Target, 30S ribosomal protein S15 from Planctomycetia (possibly a single domain): MTLWKPVRLRWCSQADVLTAFQIVGREIRNKCRRFDGEGLSQADASELAGRIREQRELVRQLIDSRDGRRVRHLLKLNRKLRRRLLELAEKNGLEGTVLRSK

Starting binder, a 94-residue miniprotein: DKDEKDLEELKKAAQDKDASPKDVKKNAKKFKKLAKKFHKDGILTKEEDKDAQFAGKELEKAADEGEAEDAELELLMALKLIEIMIQRLKLLKQ

Predicted starting complex, target first:
């Protein structure tokens, strides 16, 4: 089941953006946990990197909110997920560059 | 006066997409130092200073790791704080 069916985020409230951030984050964590046990392919790593970038784009919508503490916190959470993906990629012998470019 | 010139230089440097990692790291350190000074001077709030230290630290890490693209949002945070410092400094001079 997925909630991702595209919506126009330019009109979303901050609460909607925060909810979307958490949903995407949970999806990423669940997949990282699964791949930690099953192994991580290059294609799956690229997909997760894309999801992590999508989560970062949600934070971009909040940068002008003047709630710097929240933005800082969300960026820390997003970077933690990126670091976990990099660790999984290294464990599986994958190229780290896939995570930077796409 | 000197601080305002330093801030304008930092603003220009942060917008330079061709900046070397060494320059990015140097400028991030200068930005963090100015933000801390402005907090001590009452120009920035404690939370704004924390945002500056976070953004600067992440920019330094990105420069060290060659991952500047991954710190684009932290760079935007830094730019907003630089602009806030410039605006508040100008108001104090009126």
């Amino acid at each position: 089941m997925t909630l991702w069916k595209p919506v126009r985020l330019r009109w979303c409230s901050q609460a909607d953006v925060l909810t979307a951030f958490q949903i995407v984050g949970r999806e990423i964590r669940n997949k990282c946990r699964r791949f930690d046990g099953e192994g991580l392919s290059q294609a799956d790593a690229s997909e997760l990197a894309g999801r992590i970038r999508e989560q970062r784009e949600l934070v971009r919508q909040l940068i002008d909110s003047r709630d710097g503490r929240r933005v800082r916190h969300l960026l820390k959470l997003n970077r933690k997920l990126r670091r976990r993906l990099l660790e999984l990629a290294e464990k599986n012998g994958l190229e780290g560059t896939v995570l930077r470019s796409k | 006066d000197k601080d305002e010139k330093d801030l304008e230089e930092l603003k220009k440097a942060a917008q330079d997409k061709d900046a070397s990692p060494k320059d990015v790291k140097k400028n991030a350190k200068k930005f963090k130092k100015l933000a801390k000074k402005f907090h001590k001077d009452g120009i920035l709030t404690k939370e704004e200073d924390k945002d500056a230290q976070f953004a600067g630290k992440e920019l330094e890490k990105a420069a060290d790791e060659g991952e500047a693209e991954d710190a684009e949002l932290e760079l935007l945070m830094a730019l907003k704080l630089i602009e806030i410092m410039i605006q508040r400094l100008k108001l104090l001079k009126q």

The site was a mostly helical, arginine-rich face of the target, where R56, R60, R72, R79 and R82 lay around the hydrophobic V59, I63 and L75. The binder met it with helix 3, helix 4 and the loop between them, combining salt bridges with packing by F54, L73 and L76.

All structures and effects came from computational prediction, with nothing measured in a laboratory. Each step made two changes to the template, the best binder up to that point, and was compared with it.

## Step 1: E47 and E67

With E47->I and E67->K, predicted affinity decreased. In helix 3, E47 had formed a salt bridge with target R72, whereas isoleucine packed against target R69. In the loop, lysine lost the bridge from E67 to target R82. Giving up two acids probably suited this positive surface poorly, and the starting binder remained the template.

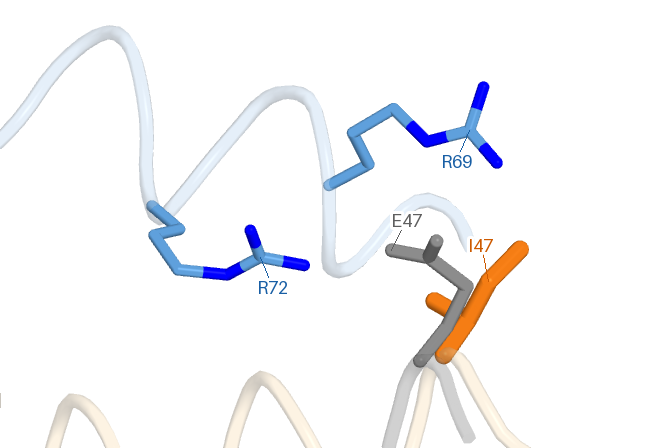
E47->I near target R69 and R72, with the old side chain gray, the new one orange and target residues blue. The close-ups each come from a single predicted structure, whose polar contacts are dashed; the description keeps to bonds found in a majority of the models.

## Step 2: F54 and E72

Combining F54->M with E72->L greatly reduced predicted binding, and the pair was dropped. The helix 3 ring of F54 had rested on target R72, L75 and K76, while E72 in helix 4 had paired with target R60. The variant could not be placed reliably, so its new contacts were unknown. Flexible methionine may have been a poor substitute for a flat ring.

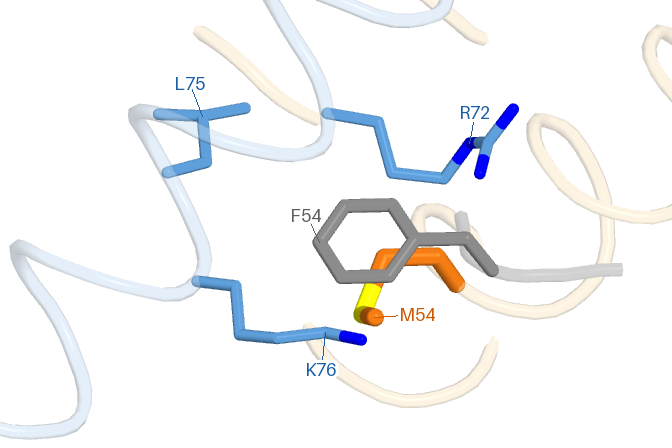
F54->M with target R72, L75 and K76.

## Step 3: E69 and L76

E69->F and L76->I improved predicted binding, and this variant became the template. Loop residue E69 had lacked a lasting partner, but phenylalanine packed against target R79, plausibly because an aromatic ring can lie along an arginine side chain. In helix 4, I76 touched target I63 as leucine had. Binder D70 also gained a salt bridge to target R56, while E67 lost its bridge to target R82. Neither change was tested alone.

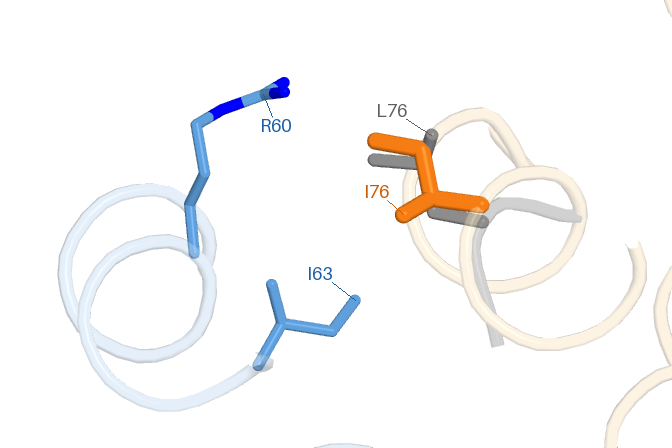
L76->I beside target R60 and I63.

## Step 4: D51 and F54

Predicted binding was far weaker after D51->Y and F54->Q, which were discarded. In helix 3, D51 had sat against target G68 and bridged to target R72, also a packing partner of F54. No dependable arrangement of the complex emerged, perhaps because both the charge and the ring that held this arginine were gone.

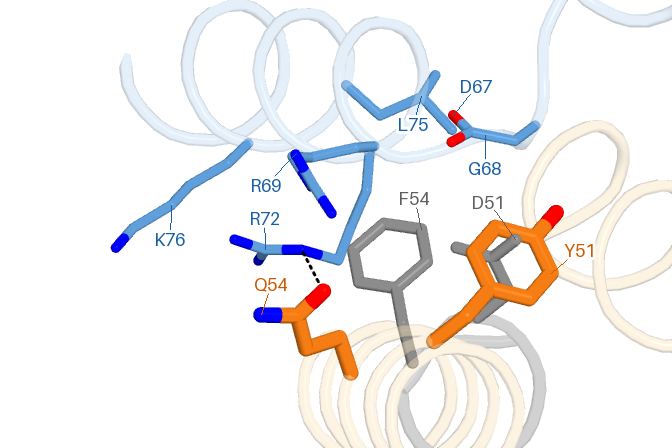
D51->Y and F54->Q with target G68, R72, L75 and K76.

## Step 5: A68 and L73

The pair A68->I and L73->I was predicted to be harmful and was not kept. Loop residue 68 traded packing on target R100 for a backbone hydrogen bond to target R82. In helix 4, I73 kept leucine's contacts except for target V59, and neighboring E74 lost a salt bridge to target R56. Branching close to the backbone may have fitted poorly at either position.

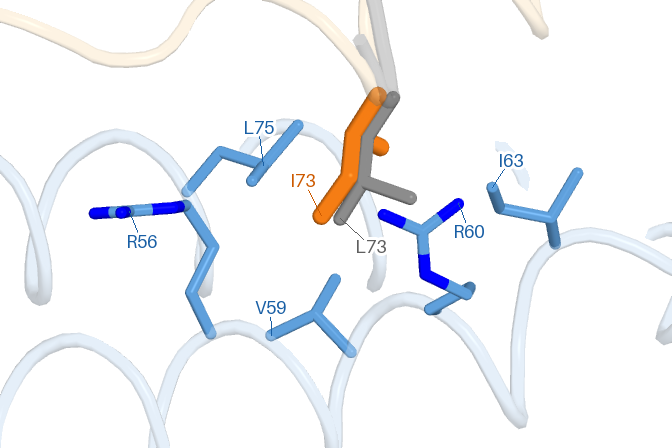
L73->I among target R56, V59, R60, I63 and L75.

## Step 6: E58 and E74

E58->M with E74->R sharply decreased predicted affinity, leaving the template as it was. Both glutamates, from helices 3 and 4 respectively, had bridged to target R79, and E74 had also engaged target R56 and L75. The new binding geometry was uncertain, but replacing these acids with a neutral and a positive side chain would be expected to disfavor the arginines.

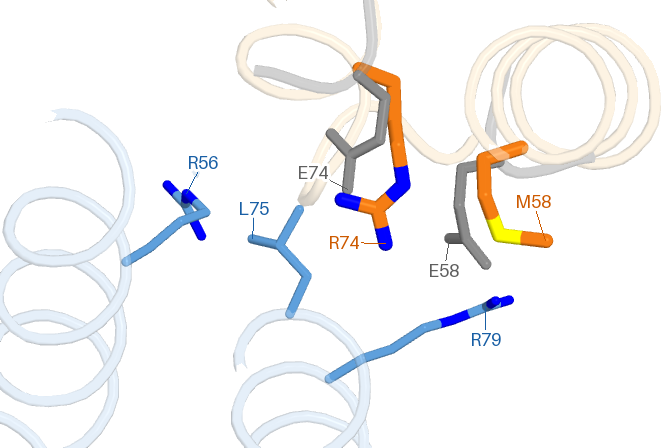
E74->R and E58->M near target R56, L75 and R79.

## Step 7: E74 and K80

Predicted binding was reduced by E74->P and K80->E, both in helix 4, and they were set aside. Proline, which can distort a helix, only grazed target R56 and lost the salt bridges of E74. K80 had paired with target D64, so glutamate put like charges together. New bridges from binder E65 and E67 to target R83 and R82 apparently did not compensate.

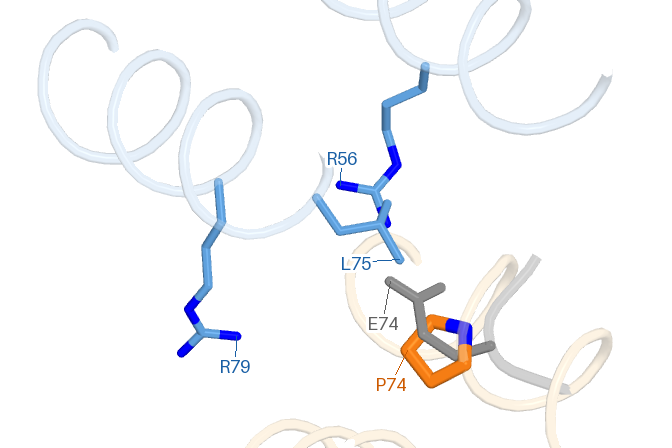
E74->P with target R56, L75 and R79.

## Step 8: A68 and E72

After A68->G and E72->R, predicted affinity increased, and both were carried forward. Glycine gave up alanine's packing on target R100 and made a backbone hydrogen bond to target R82. Isoleucine had made such a bond in step 5, so the bond alone did not guarantee a gain, though glycine's flexibility may have eased the loop's fit.

The binder's new R72 had no persistent partner, showing that the old bridge to target R60 was dispensable here. Binder M77 gained packing on target V71, while L73 lost target V59.

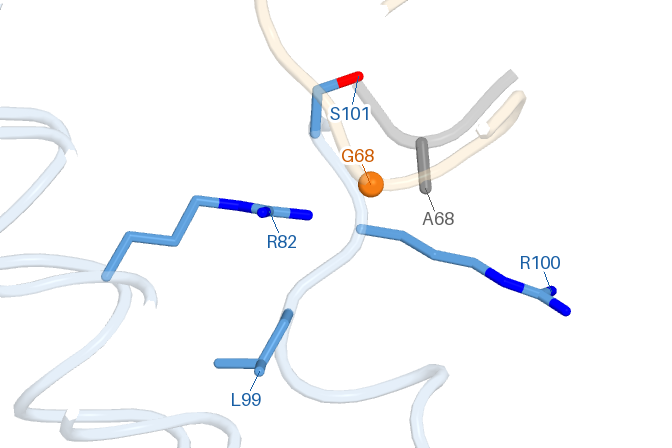
A68->G near target R82, L99, R100 and S101.

## Step 9: F54 and E67

F54->K together with E67->F was predicted to be very harmful, and the template stood. The changes removed the ring lying on target R72, L75 and K76 and the loop acid that by now bridged to target R100. No reliable complex was obtained. Lysine may have been repelled by the basic residues around position 54.

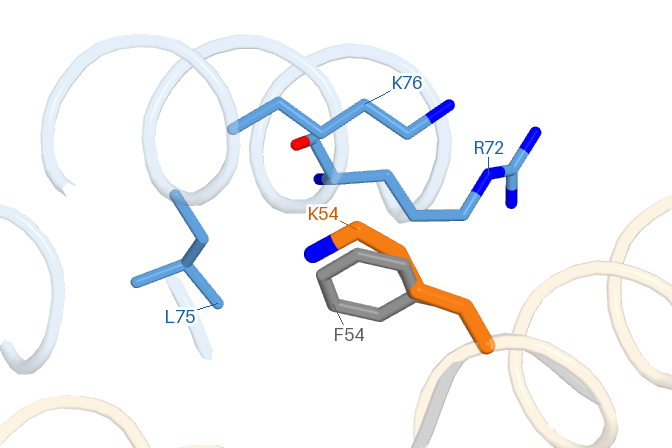
F54->K, laid onto the earlier design's pose, with target R72, L75 and K76.

## Step 10: F54 and D70

Much weaker predicted binding followed F54->Y and D70->S, so neither was retained. Tyrosine packed on the same target residues as phenylalanine. In the loop, D70 had made backbone hydrogen bonds with target R56 and R79, and serine kept only the latter. Binder E65 also lost a salt bridge that the template made with target R82. These modest shifts did not readily explain so large a drop.

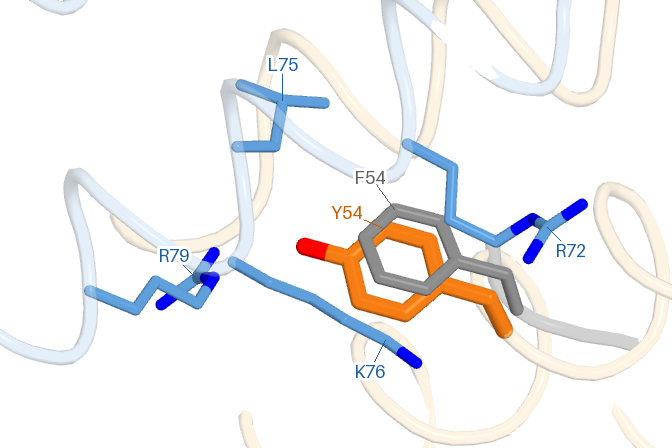
F54->Y against target R72, L75, K76 and R79.

## Step 11: E48 and I84

E48->D and I84->L left predicted binding essentially unchanged. Neither position, in helices 3 and 4 respectively, made steady contact with the target before or after, and both changes preserved side-chain character. With nothing gained, the template was kept.

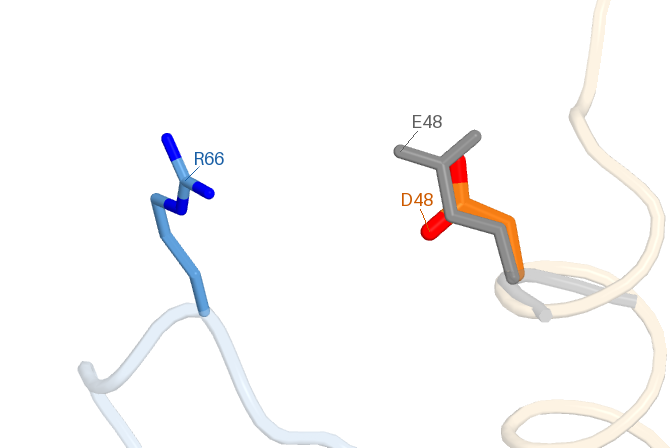
E48->D with target R66.

## Step 12: D70 and L73

With D70->Y and L73->M, predicted affinity fell steeply, and the variant was rejected. Tyrosine packed on target R56, R82 and R100 and hydrogen-bonded to the target backbone at L99 and R100. Methionine exchanged target I63 for L75. Meanwhile, binder E65 and G68 lost their bonds to target R82, and F69 left target R79. The bulky ring may have won its contacts by displacing its neighbors.

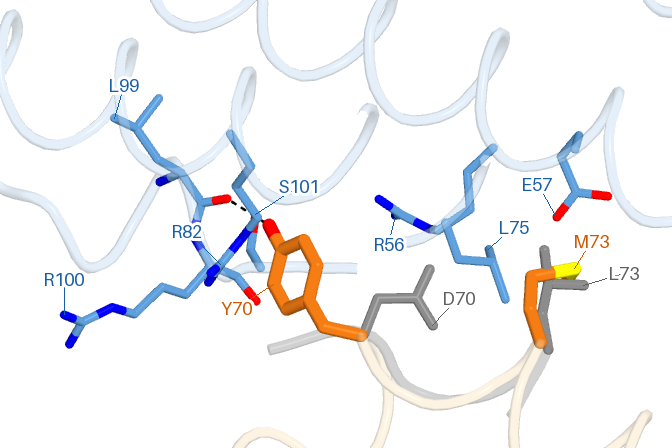
D70->Y and L73->M with target R56, L75, R82, L99 and R100.

## Step 13: K50 and E65

The helix 3 changes K50->L and E65->Y weakened predicted binding and were not adopted. Position 50 only brushed target R72 as either lysine or leucine. Tyrosine at 65 found no stable partner, making loss of the salt bridge to target R82 the likelier cause.

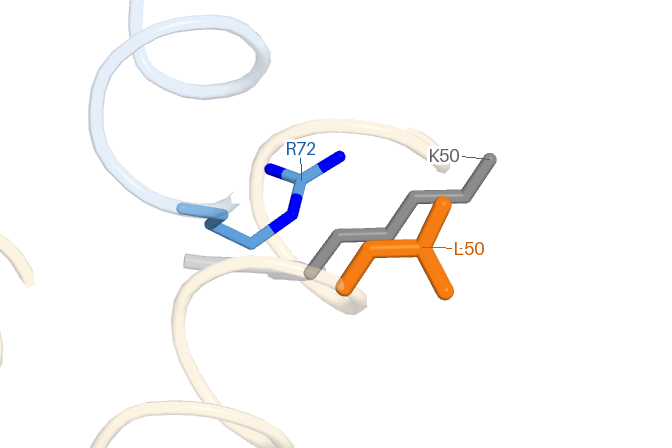
K50->L near target R72.

## Step 14: E67 and F69

In the loop, E67->D and F69->K reduced predicted binding severely, so the template stayed. The shorter acid bridged to target R82 instead of R100. Lysine lost the ring's packing on target R79 and R82 and scarcely reached target S101. Binder D70 gained a bridge to target R82 as E65 and G68 lost their hold on it, suggesting a less favorable loop arrangement.

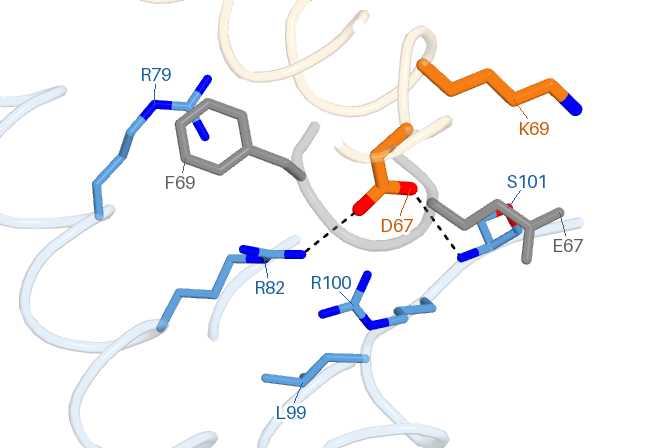
E67->D and F69->K near target R79, R82, R100 and S101.

## Step 15: K50 and D70

K50->R and D70->N were predicted to be harmless, but brought no gain and were not kept. Arginine at 50 approached the like-charged target R69, and binder I76 added packing on target R60. Asparagine kept the backbone bond to target R79 and lost that to R56, as serine had. Neither that lost bond nor the charge at 70 therefore seemed essential.

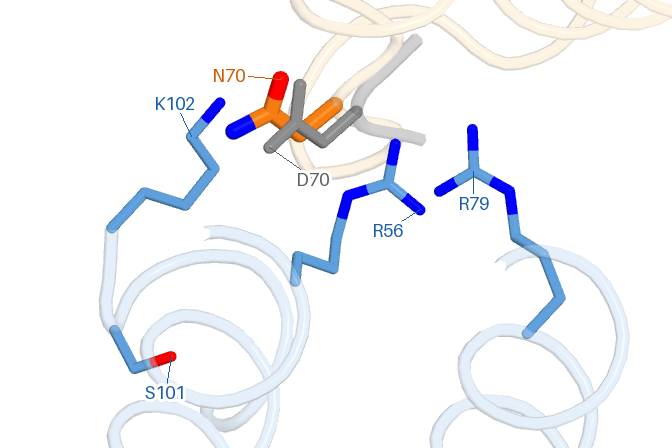
D70->N with target R56, R79, S101 and K102.

## Step 16: F69 and I76

Predicted binding was much weaker with F69->E and I76->E, and both were discarded. Glutamate at 69 lost the ring's packing on target R79 and R82, and binder E65 lost its bridge. E76 paired with target R60 but abandoned target I63. Even on this basic surface, added acids apparently could not replace hydrophobic packing.

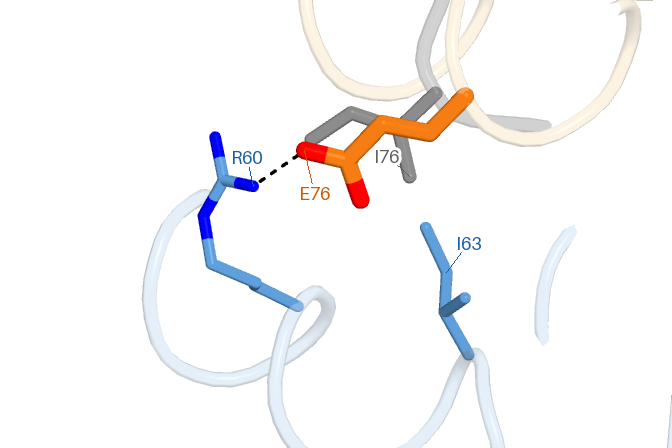
I76->E beside target R60 and I63.

## Step 17: D51 and R88

D51->W and R88->K caused a large decrease in predicted affinity, and the template was retained. The variant had no trustworthy placement. Since R88 in helix 4 had made no steady target contact, suspicion fell on tryptophan, which removed the bridge to target R72 and probably crowded target G68.

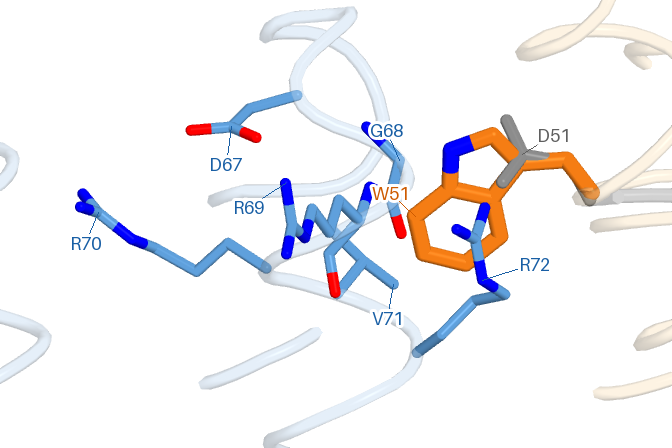
D51->W, laid onto the earlier design's pose, near target G68, R69 and R72.

## Step 18: F54 and M77

The combination of F54->H and M77->Y was predicted to be strongly harmful and was dropped. M77 in helix 4 had packed on target I63 and V71, where a rigid tyrosine may not have fitted. Histidine offered target L75 a smaller, more polar ring than F54. Without a well-defined complex, these explanations remained tentative.

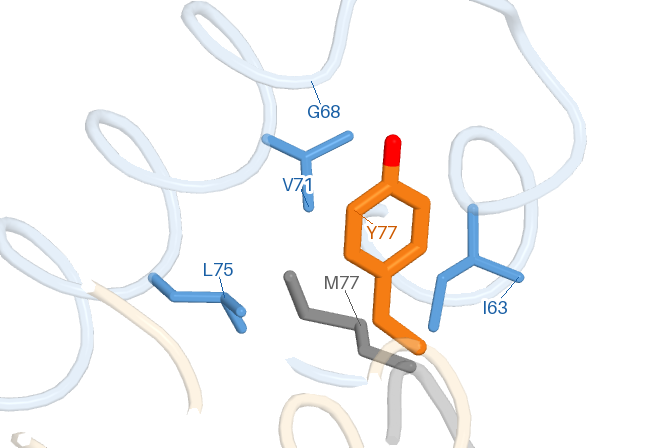
M77->Y with target I63, G68, V71 and L75.

## Step 19: K50 and E58

K50->Q and E58->L greatly weakened predicted binding, and neither was carried forward. Glutamine gained a hydrogen bond to target R72, while leucine replaced the salt bridge to target R79 with packing. Binder E65 and E74 also lost bridges to target R82 and R56, respectively. As in step 6, position 58 seemed to need its charge.

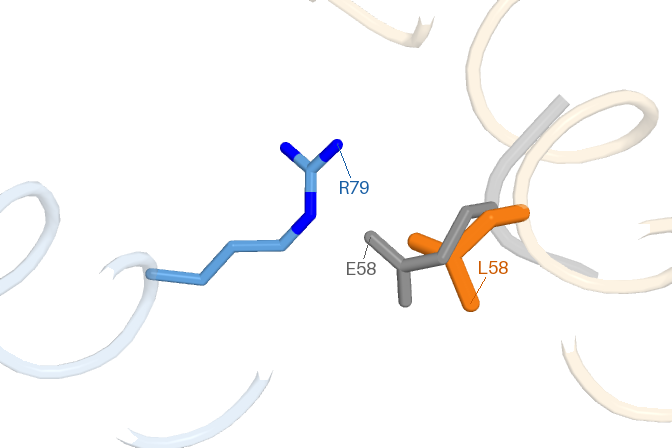
E58->L beside target R79.

## What the target favored

The best design came from step 8. It carried A68->G, E69->F, E72->R and L76->I, and had a confidently modelled interface and far stronger predicted binding than the starting binder.

Final sequence: DKDEKDLEELKKAAQDKDASPKDVKKNAKKFKKLAKKFHKDGILTKEEDKDAQFAGKELEKAADEGEGFDARLELIMALKLIEIMIQRLKLLKQ

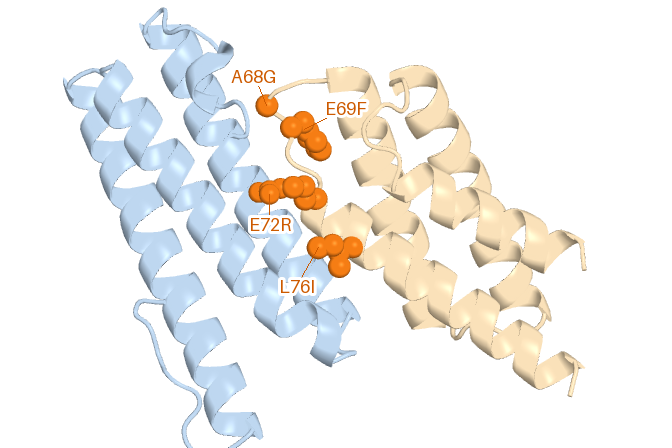
The final complex, with the target pale blue, the binder pale orange and side chains that differ from the start as orange spheres.

Because changes came in pairs, preferences at single positions remained inferences. The predictions favored binder acids facing the target's arginines: E47 and D51 at R72, E58 at R79, E74 at R56 and R79, E65 at R82, and E67 at R100. The target's acidic D64 was matched by binder K80.

They also favored hydrophobic packing among these charges. Binder F54 covered target R72, L75 and K76, and every variant that replaced it fared far worse, even with tyrosine. Binder L73, I76 and M77 gathered around target I63. The preferred loop had glycine at 68, phenylalanine at 69 against target R79 and R82, and aspartate or asparagine at 70. Binder positions 48, 50 and 84 tolerated conservative changes, and 72 needed no acid.

The predictions argued against large rings at binder positions 51, 70 and 77, charges at 54, 69 and 76, and removal of the acids that held the target's arginines.